Student: The target is the YCII-related domain-containing protein from Bacteria, and the binder is a nanobody. Residues are numbered straight along each chain as given, not by an antibody scheme.
Target sequence: MKTYVMAFLKRGPNRSQDSITAANLQRSHLDNITKLAQMGKLVVAGPFLDTGDLRGIYIFDVATIEQAKKLTETDLAIQQGTLVMELKLWYGSAALLKTNEIHKKIAKVEI
Starting nanobody: QVQLVESGGGLVRTGGSLRLSCAASGSTYGFFNMKWYRQAPGLQREWIATIYLGGVTKYASSVEGRFTGSRENEETVYLYLNNLEPEDTAVYYCEVLDFDSLEYYWGQGTQVTVSS

The predicted pose of the binder on its target:
Amino acid sequence: MKTYVMAFLKRGPNRSQDSITAANLQRSHLDNITKLAQMGKLVVAGPFLDTGDLRGIYIFDVATIEQAKKLTETDLAIQQGTLVMELKLWYGSAALLKTNEIHKKIAKVEI
Amino acid sequence: QVQLVESGGGLVRTGGSLRLSCAASGSTYGFFNMKWYRQAPGLQREWIATIYLGGVTKYASSVEGRFTGSRENEETVYLYLNNLEPEDTAVYYCEVLDFDSLEYYWGQGTQVTVSS
């Protein structure tokens, strides 16, 4: 068992596409997720499949909310306000540290 | 271990242009967003641009429309300074967050001087 930070990704207030198209924003967001996972900082990521305002969760391998906030600074969707994050300290299985490694071995499709 | 080197500064006349470069090193996976700041004599350091991992750039209002950021790769970015004015005279810095240490790093800066 260890401490993580869980992020609840929610629909944000900015619905405009004045400076960035929706496709570019989504690409930037997905590239950011991929890189954080490669670095071992993001151990779980997944969208909710419904149409509600809660869009997904992250689990970060960091010790504090402040550290997790630094990681969110790189996500253009968060910085532009199209998504917002609620961050909570979360106590969970240390086995999550192996999730990215195991995923590479059993996944049928690379994302 | 993380190091940044800014370059491309110099003396230019009002209305001129310069290209600044920032090369960062010391990360296994490269860097996420890279930021440009400047510090004019007697003033505090001012944020001017953020270049995101995919190359999308956000600007401070003071430089929007005149400055253009671009990204060569995860370790190298440029800042194109156009229609320079004497008020743009400053030392220009590049900043990254190192995700291993969770500390910010910046270089020694590059001097831009705009003469009338």
Everything we say about structure or binding is computed by a prediction model; no experiment has checked it. The first mutant is F to K at position 32. In the parent, F32 in CDR1 packs against N32, K35, L36, M39 and T74 of the target. Does the swap help or hurt?

Tutor: Hurts, according to the prediction. The model no longer settles on a way for the two proteins to dock, so K32 has no contacts we can trust. A likely reason is charge: lysine brings a positive group to a spot lined by the greasy L36 and M39 and the already positive K35. The starting design remains the parent.

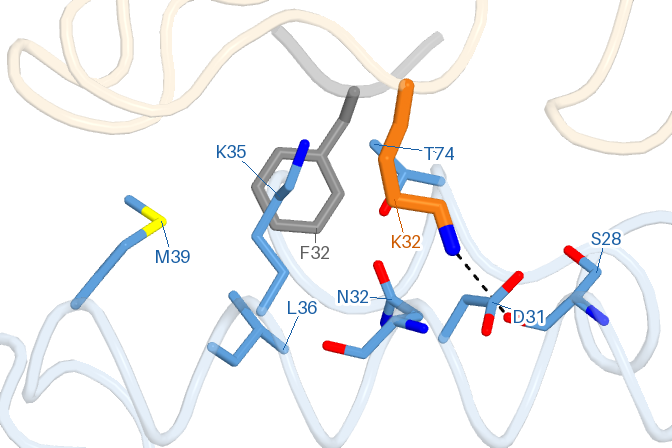
F to K at position 32, near target residues K35, L36, M39 and T74, with the old side chain in gray, the new one in orange and the target's residues in blue. Only one of the repeated predictions is pictured each time, with dashes for its possible hydrogen bonds; the text goes by what most predictions agree on, which may be fewer bonds.

Student: Next is Y to N at position 104, in CDR3. The parent's Y104 lies against the target's K70 and hydrogen-bonds to E73. For predicted binding, is the Y104N mutant an upgrade or a downgrade?

Tutor: A downgrade, as modelled. Again no dependable docked arrangement comes out, so there are no new contacts to read. Asparagine is polar but much smaller and has no ring, so it probably can't replace the surface tyrosine lays over K70. The parent is unchanged.

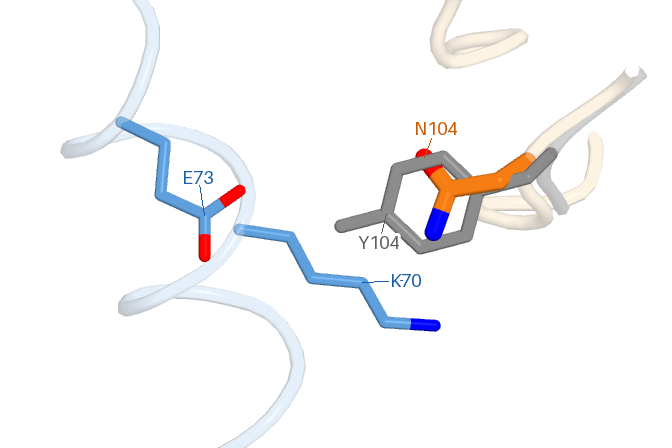
Y to N at position 104, beside target residues K70 and E73.

Student: Now Y to R at position 52, in CDR2. Y52 packs on the target's T74, L76 and Q79. Gain, loss or no change?

Tutor: Loss, in the model's estimate. The docking becomes uncertain, and R52 can't be assigned a partner. My inference is that a charged, flexible chain is a poor stand-in for a flat aromatic ring next to L76. We keep the same parent.

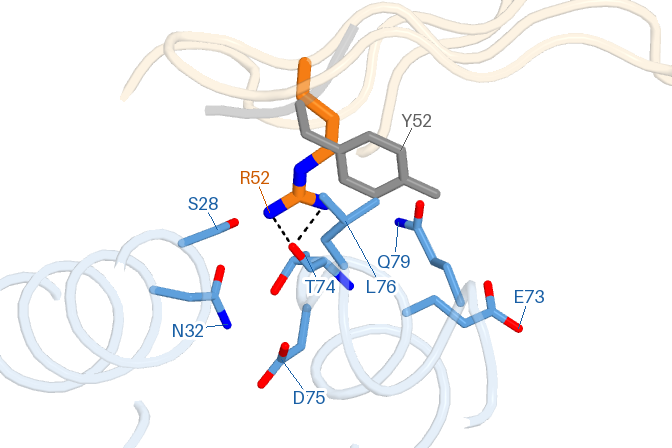
Y to R at position 52, near target residues T74, L76 and Q79.

Student: Then L to E at position 102, in CDR3. L102 packs on the target's Q67, and its backbone hydrogen-bonds to K70. Does the swap cost us anything in predicted binding?

Tutor: No clear cost; predicted binding holds at about the parent's level. E102 hydrogen-bonds to Q67, but the backbone bond to K70 is gone. Nearby, the binder's L97 comes off K70, while F99 moves onto K70 and gives up L36 and its backbone bond to K41. In CDR2, L53 gains a backbone bond to S28 and V56 reaches N24. These gains and losses may roughly cancel. With no improvement, L102 stays in the parent.

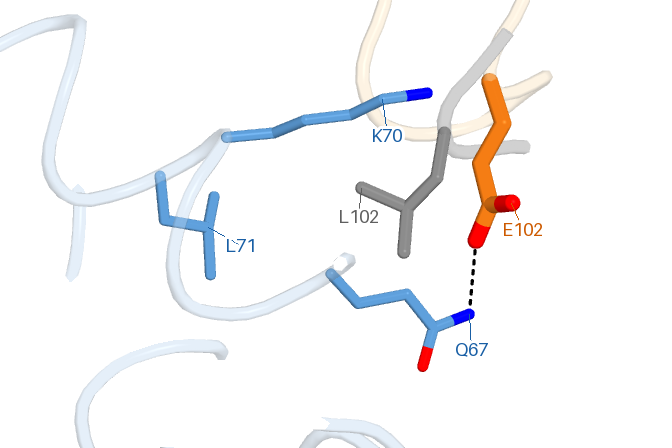
L to E at position 102, with target residues Q67, K70 and L71.

Student: What about Y to Q at position 29, in CDR1? Y29 packs on the target's M39, and its backbone hydrogen-bonds to K35. Does Y29Q help or hurt?

Tutor: Neither, by the prediction. Q29 keeps both contacts, the packing on M39 and the backbone bond to K35. That bond doesn't depend on the side chain, which may be why losing the ring matters so little here. The parent keeps Y29.

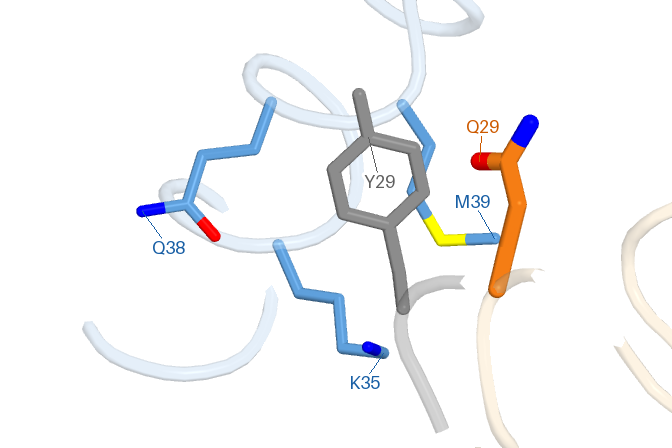
Y to Q at position 29, near target residues K35 and M39.

Student: Staying in CDR1, the next mutant is N to R at position 33. N33 is a modest side chain resting on the target's T74. Is N33R an upgrade or a downgrade?

Tutor: A downgrade, as predicted. The model loses its grip on how the partners fit together, so R33 has no reliable contacts. Arginine is much longer than asparagine and charged, and there may simply be no room for it against T74. The parent stands.

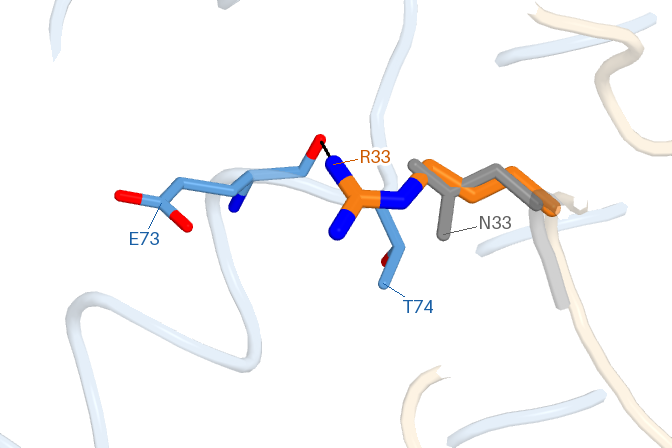
N to R at position 33, near target residues E73 and T74.

Student: Back to position 102, this time L to F. The parent's L102 touches Q67 and makes that backbone bond to K70. Gain, loss or no change?

Tutor: Gain, on the computed ranking. F102 now packs on both Q67 and K70, though the backbone bond to K70 is no longer seen. There are other trades: F99 picks up K70 but leaves L36 and M39, and Y104 loses its hydrogen bond to E73. The broader aromatic side chain probably covers this patch better than leucine did. L102F is carried forward, so the parent now has F102.

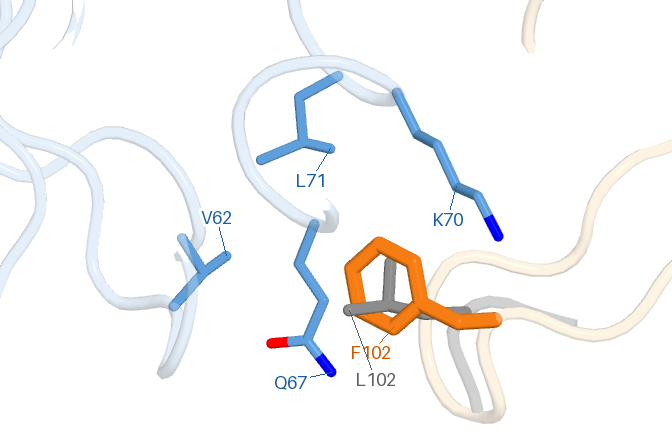
L to F at position 102, near target residues Q67, K70 and L71.

Student: With F102 in the parent, packed on Q67 and K70, the next mutant is F to A at that same position. Does it cost us anything in predicted binding?

Tutor: Yes, a great deal is lost in the prediction. There is no longer a trustworthy docked arrangement, so A102 shows no contacts. Alanine has almost no side chain to lay over Q67 and K70, which fits so large a drop. The parent keeps F102.

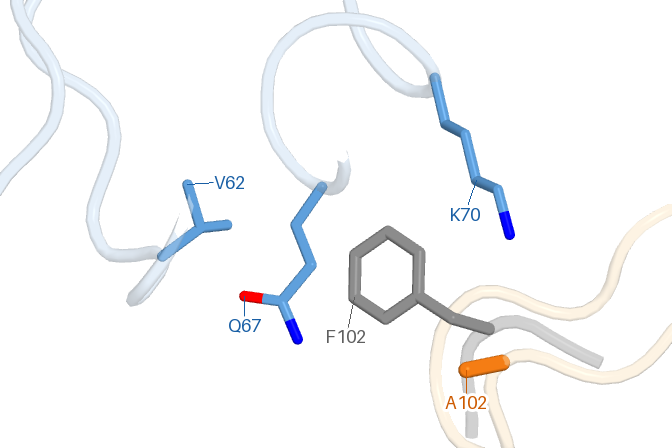
F to A at position 102, near target residues V62, Q67 and K70.

Student: This mutant has two swaps: F to M at position 32 in CDR1 and G to S at position 54 in CDR2. F32 packs on N32, K35, L36, M39 and T74, while G54 only grazes the target's R27 and D31. Do the two together help or hurt?

Tutor: They help, the model predicts. M32 holds the same five target residues F32 did, and S54 now packs on S28. Around them, N33 moves its hydrogen bond from the backbone of E73 to that of T74, F99 returns to M39 and leaves K70, and F102 regains a backbone bond to K70. Methionine is greasy and flexible enough to keep the packing, and serine adds a small polar group, but nothing here separates their contributions. Both go into the parent.

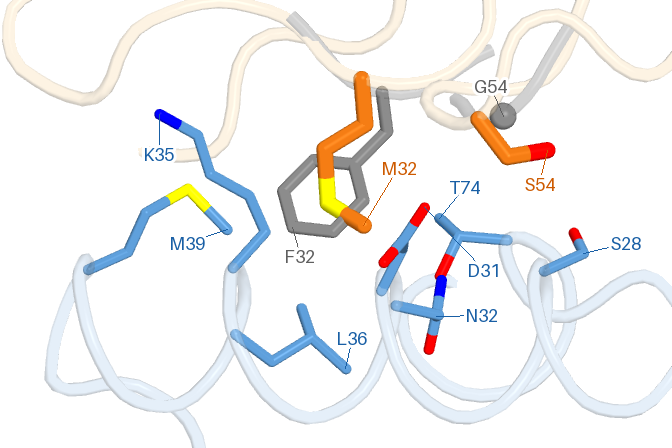
F to M at position 32 and G to S at position 54, near target residues S28, K35, L36, M39 and T74.

Student: Next door in CDR2, the mutant is L to H at position 53. In the current parent, L53 packs on the target's K35. Upgrade or downgrade?

Tutor: An upgrade, by prediction. H53 still packs on K35, and it also packs on D31 and hydrogen-bonds to it. S54 gains a backbone bond to D31, and V56 reaches S28. A polar ring probably suits the acidic D31 better than leucine, which can't hydrogen-bond through its side chain. H53 joins the parent.

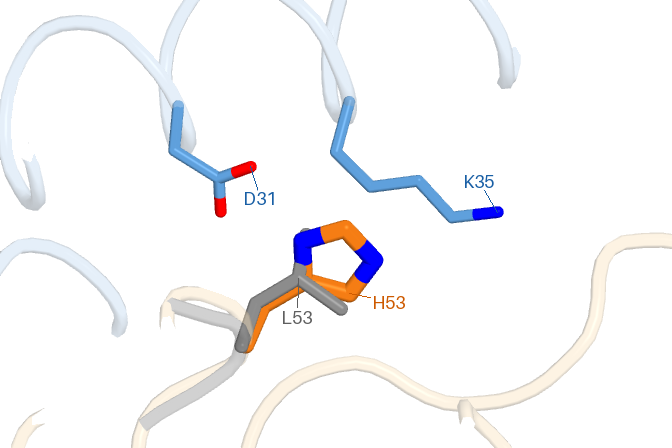
L to H at position 53, near target residues D31 and K35.

Student: Another double: Y to L at position 29 and F to W at position 99. Y29 packs on M39 with its backbone bonded to K35. F99, in CDR3, packs on M39, L71 and T74, with its backbone bonded to K41. Gain, loss or no change?

Tutor: Loss, and a large one as modelled. No convincing docked arrangement survives, so neither L29 nor W99 has readable contacts. Tryptophan is bulkier than phenylalanine and may not fit among M39, L71 and T74, but the two swaps came together, so the blame can't be assigned. Both are dropped.

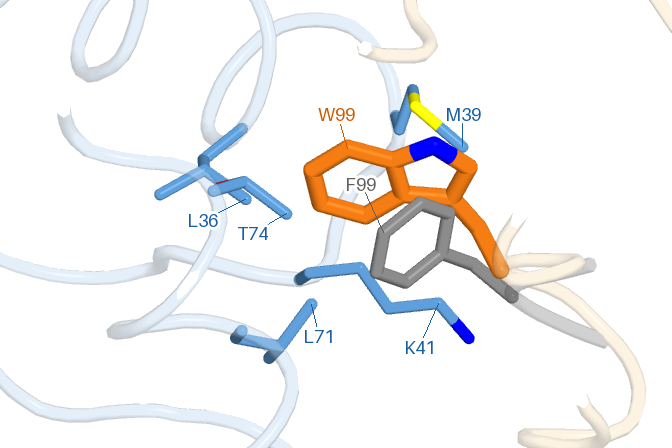
F to W at position 99, from the mutant that also carries Y to L at position 29, near target residues M39, K41, L71 and T74.

Student: Position 102 again, now F to N. In this parent F102 packs on V62, Q67, K70 and L71, and its backbone bonds to K70. Does F102N cost us predicted binding?

Tutor: Yes, predicted binding is lost. N102 keeps only K70, by packing and a hydrogen bond, and F99 loses its backbone bond to K41. M32 packing on T74 doesn't make up for that. The small polar side chain probably gives up too much greasy contact around V62 and L71. F102 stays.

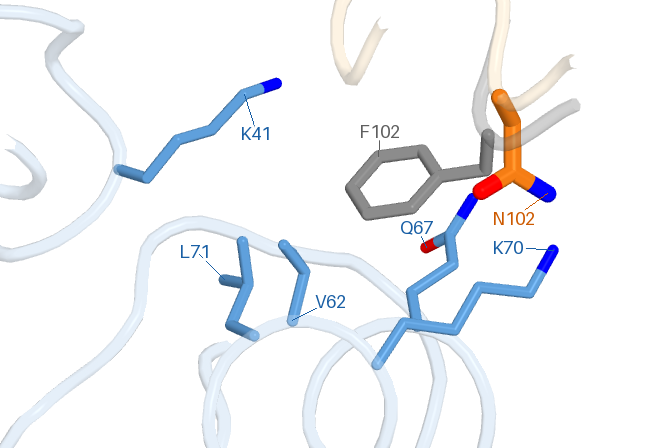
F to N at position 102, near target residues V62, Q67, K70 and L71.

Student: Now Y to D at position 104. In this parent Y104 sits only at the edge of K70. Does an acidic residue there help or hurt?

Tutor: Hurts, on the model's reckoning. You might expect aspartate to pair with the positive K70, but D104 makes no lasting contact with the target. M32 gains T74 and F99 gains K70, while Y52 lets go of T74 and Q79, and V56 of L76. Those CDR2 losses fit a weaker interface, though the contacts don't show how position 104 causes them. The parent is unchanged.

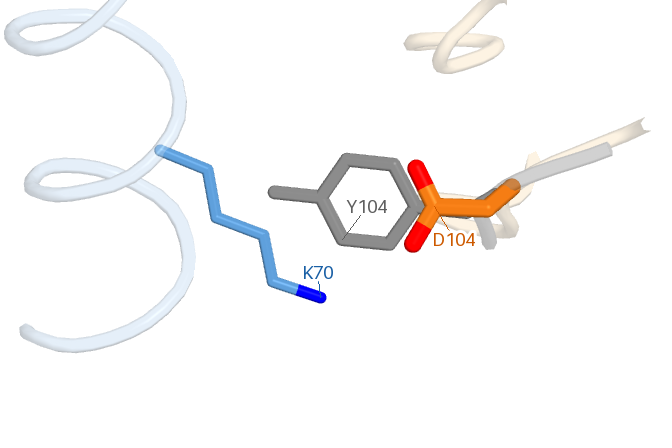
Y to D at position 104, near target residue K70.

Student: Same position, Y to P. The starting point is the same: Y104 at the edge of K70. Upgrade or downgrade?

Tutor: A steep downgrade, as computed. P104 has no stable contact with the target either. F99 gains K70, but H53 loses its hydrogen bond to D31, and S54 loses its backbone bonds to R27 and D31. Proline is rigid and may disturb the shape of the loop, though the contacts alone don't prove it. Y104 remains.

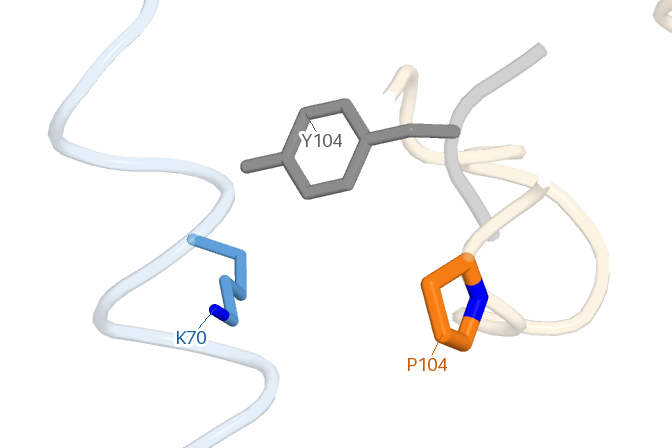
Y to P at position 104, near target residue K70.

Student: Y to F at position 52, then. Y52 packs on T74, L76 and Q79, and this swap removes only its hydroxyl group. Gain, loss or no change?

Tutor: Gain, says the prediction. F52 packs on the same three residues, and K58, also in CDR2, picks up a hydrogen bond to the target's Q80. The ring seems to be what counts here, and the hydroxyl looks dispensable. F52 enters the parent.

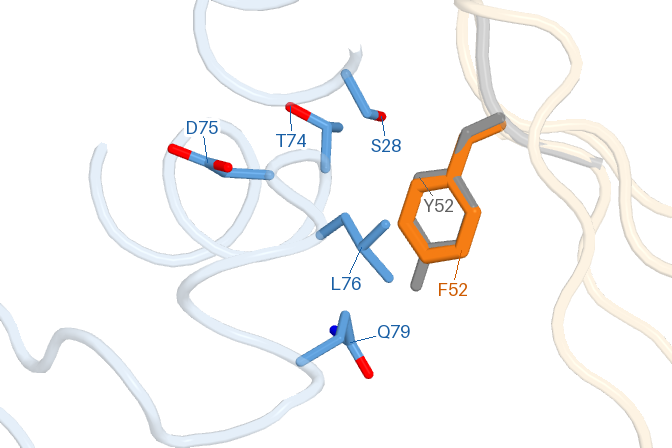
Y to F at position 52, near target residues T74, L76 and Q79.

Student: Two CDR3 swaps together: F to A at position 99 and F to L at position 102. F99 packs on M39, L71 and T74 with a backbone bond to K41. F102 packs on Q67, K70 and L71 with a backbone bond to K70. Is there a cost in predicted binding?

Tutor: Yes, the model expects weaker binding. A99 keeps only M39. L102 keeps Q67, L71 and the backbone bond but no longer packs on K70, and M32 comes off N32. Less aromatic surface in CDR3 is the likely reason, with no telling which swap costs more. Both phenylalanines stay.

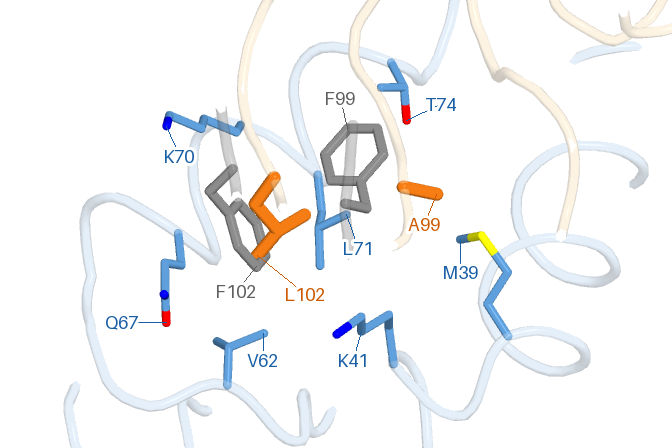
F to A at position 99 and F to L at position 102, near target residues M39, Q67, K70, L71 and T74.

Student: And F to I at position 102, alone, from those same F102 contacts. Help or hurt?

Tutor: Hurts, by the prediction. I102 packs on V62, Q67 and K70 and keeps the backbone bond, but loses L71. F99 gains L36 and E103 forms a salt bridge with K70, yet Y29 leaves M39, and N33 and F52 both leave T74. Isoleucine is greasy but has no flat ring, which may be why it falls short. The parent holds.

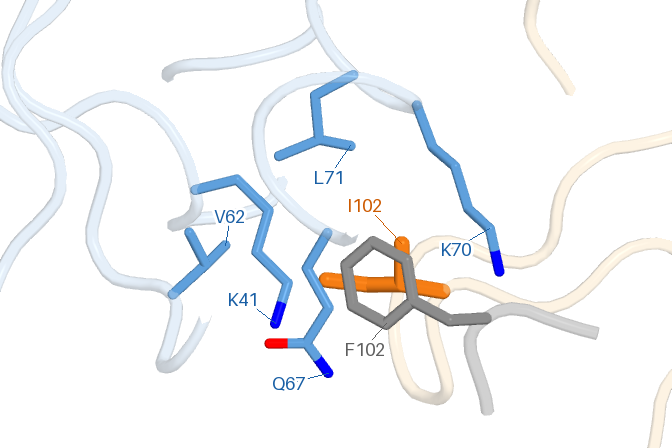
F to I at position 102, near target residues V62, Q67, K70 and L71.

Student: So which design comes out on top?

Tutor: The parent we have now, with F32M, Y52F, L53H, G54S and L102F. It is predicted to be far better than the starting nanobody.
Best design: QVQLVESGGGLVRTGGSLRLSCAASGSTYGFMNMKWYRQAPGLQREWIATIFHSGVTKYASSVEGRFTGSRENEETVYLYLNNLEPEDTAVYYCEVLDFDSFEYYWGQGTQVTVSS

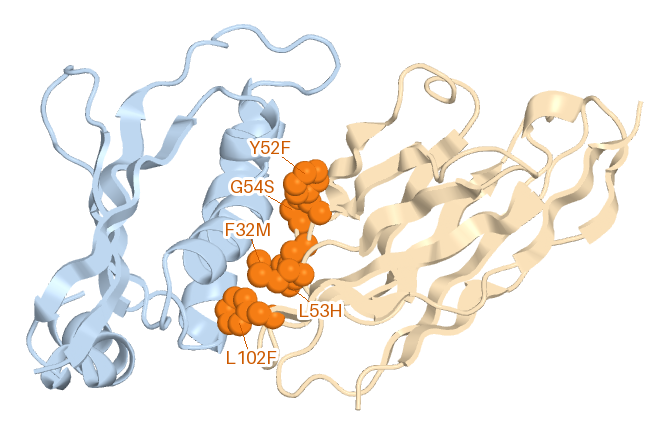
The whole complex, with the target in pale blue, the nanobody in pale orange and the side chains that differ from the start as orange spheres.

Student: What does this target want from a binder, then?

Tutor: The predictions favor an aromatic at 102, over Q67, K70 and L71: phenylalanine beats leucine, and alanine, asparagine and isoleucine all fall behind it. They favor a flat ring at 52 against T74, L76 and Q79, and not arginine. Position 32 wants a greasy side chain among L36 and M39; methionine works, though it arrived with S54, and lysine fails. At 53, histidine suits D31 and K35.

Keep N33, since arginine there does badly, and keep Y104, since asparagine, aspartate and proline all lose, even though its own contact becomes slight. F99 looks worth keeping, but it was only changed alongside other residues. Position 29 tolerates glutamine, while leucine there was never tried alone. E74, in the framework, forms a salt bridge with K35 and was never varied, so leaving it alone is the cautious choice. Above all, avoid putting positive charge against this lysine-rich face or shrinking the rings that cover it.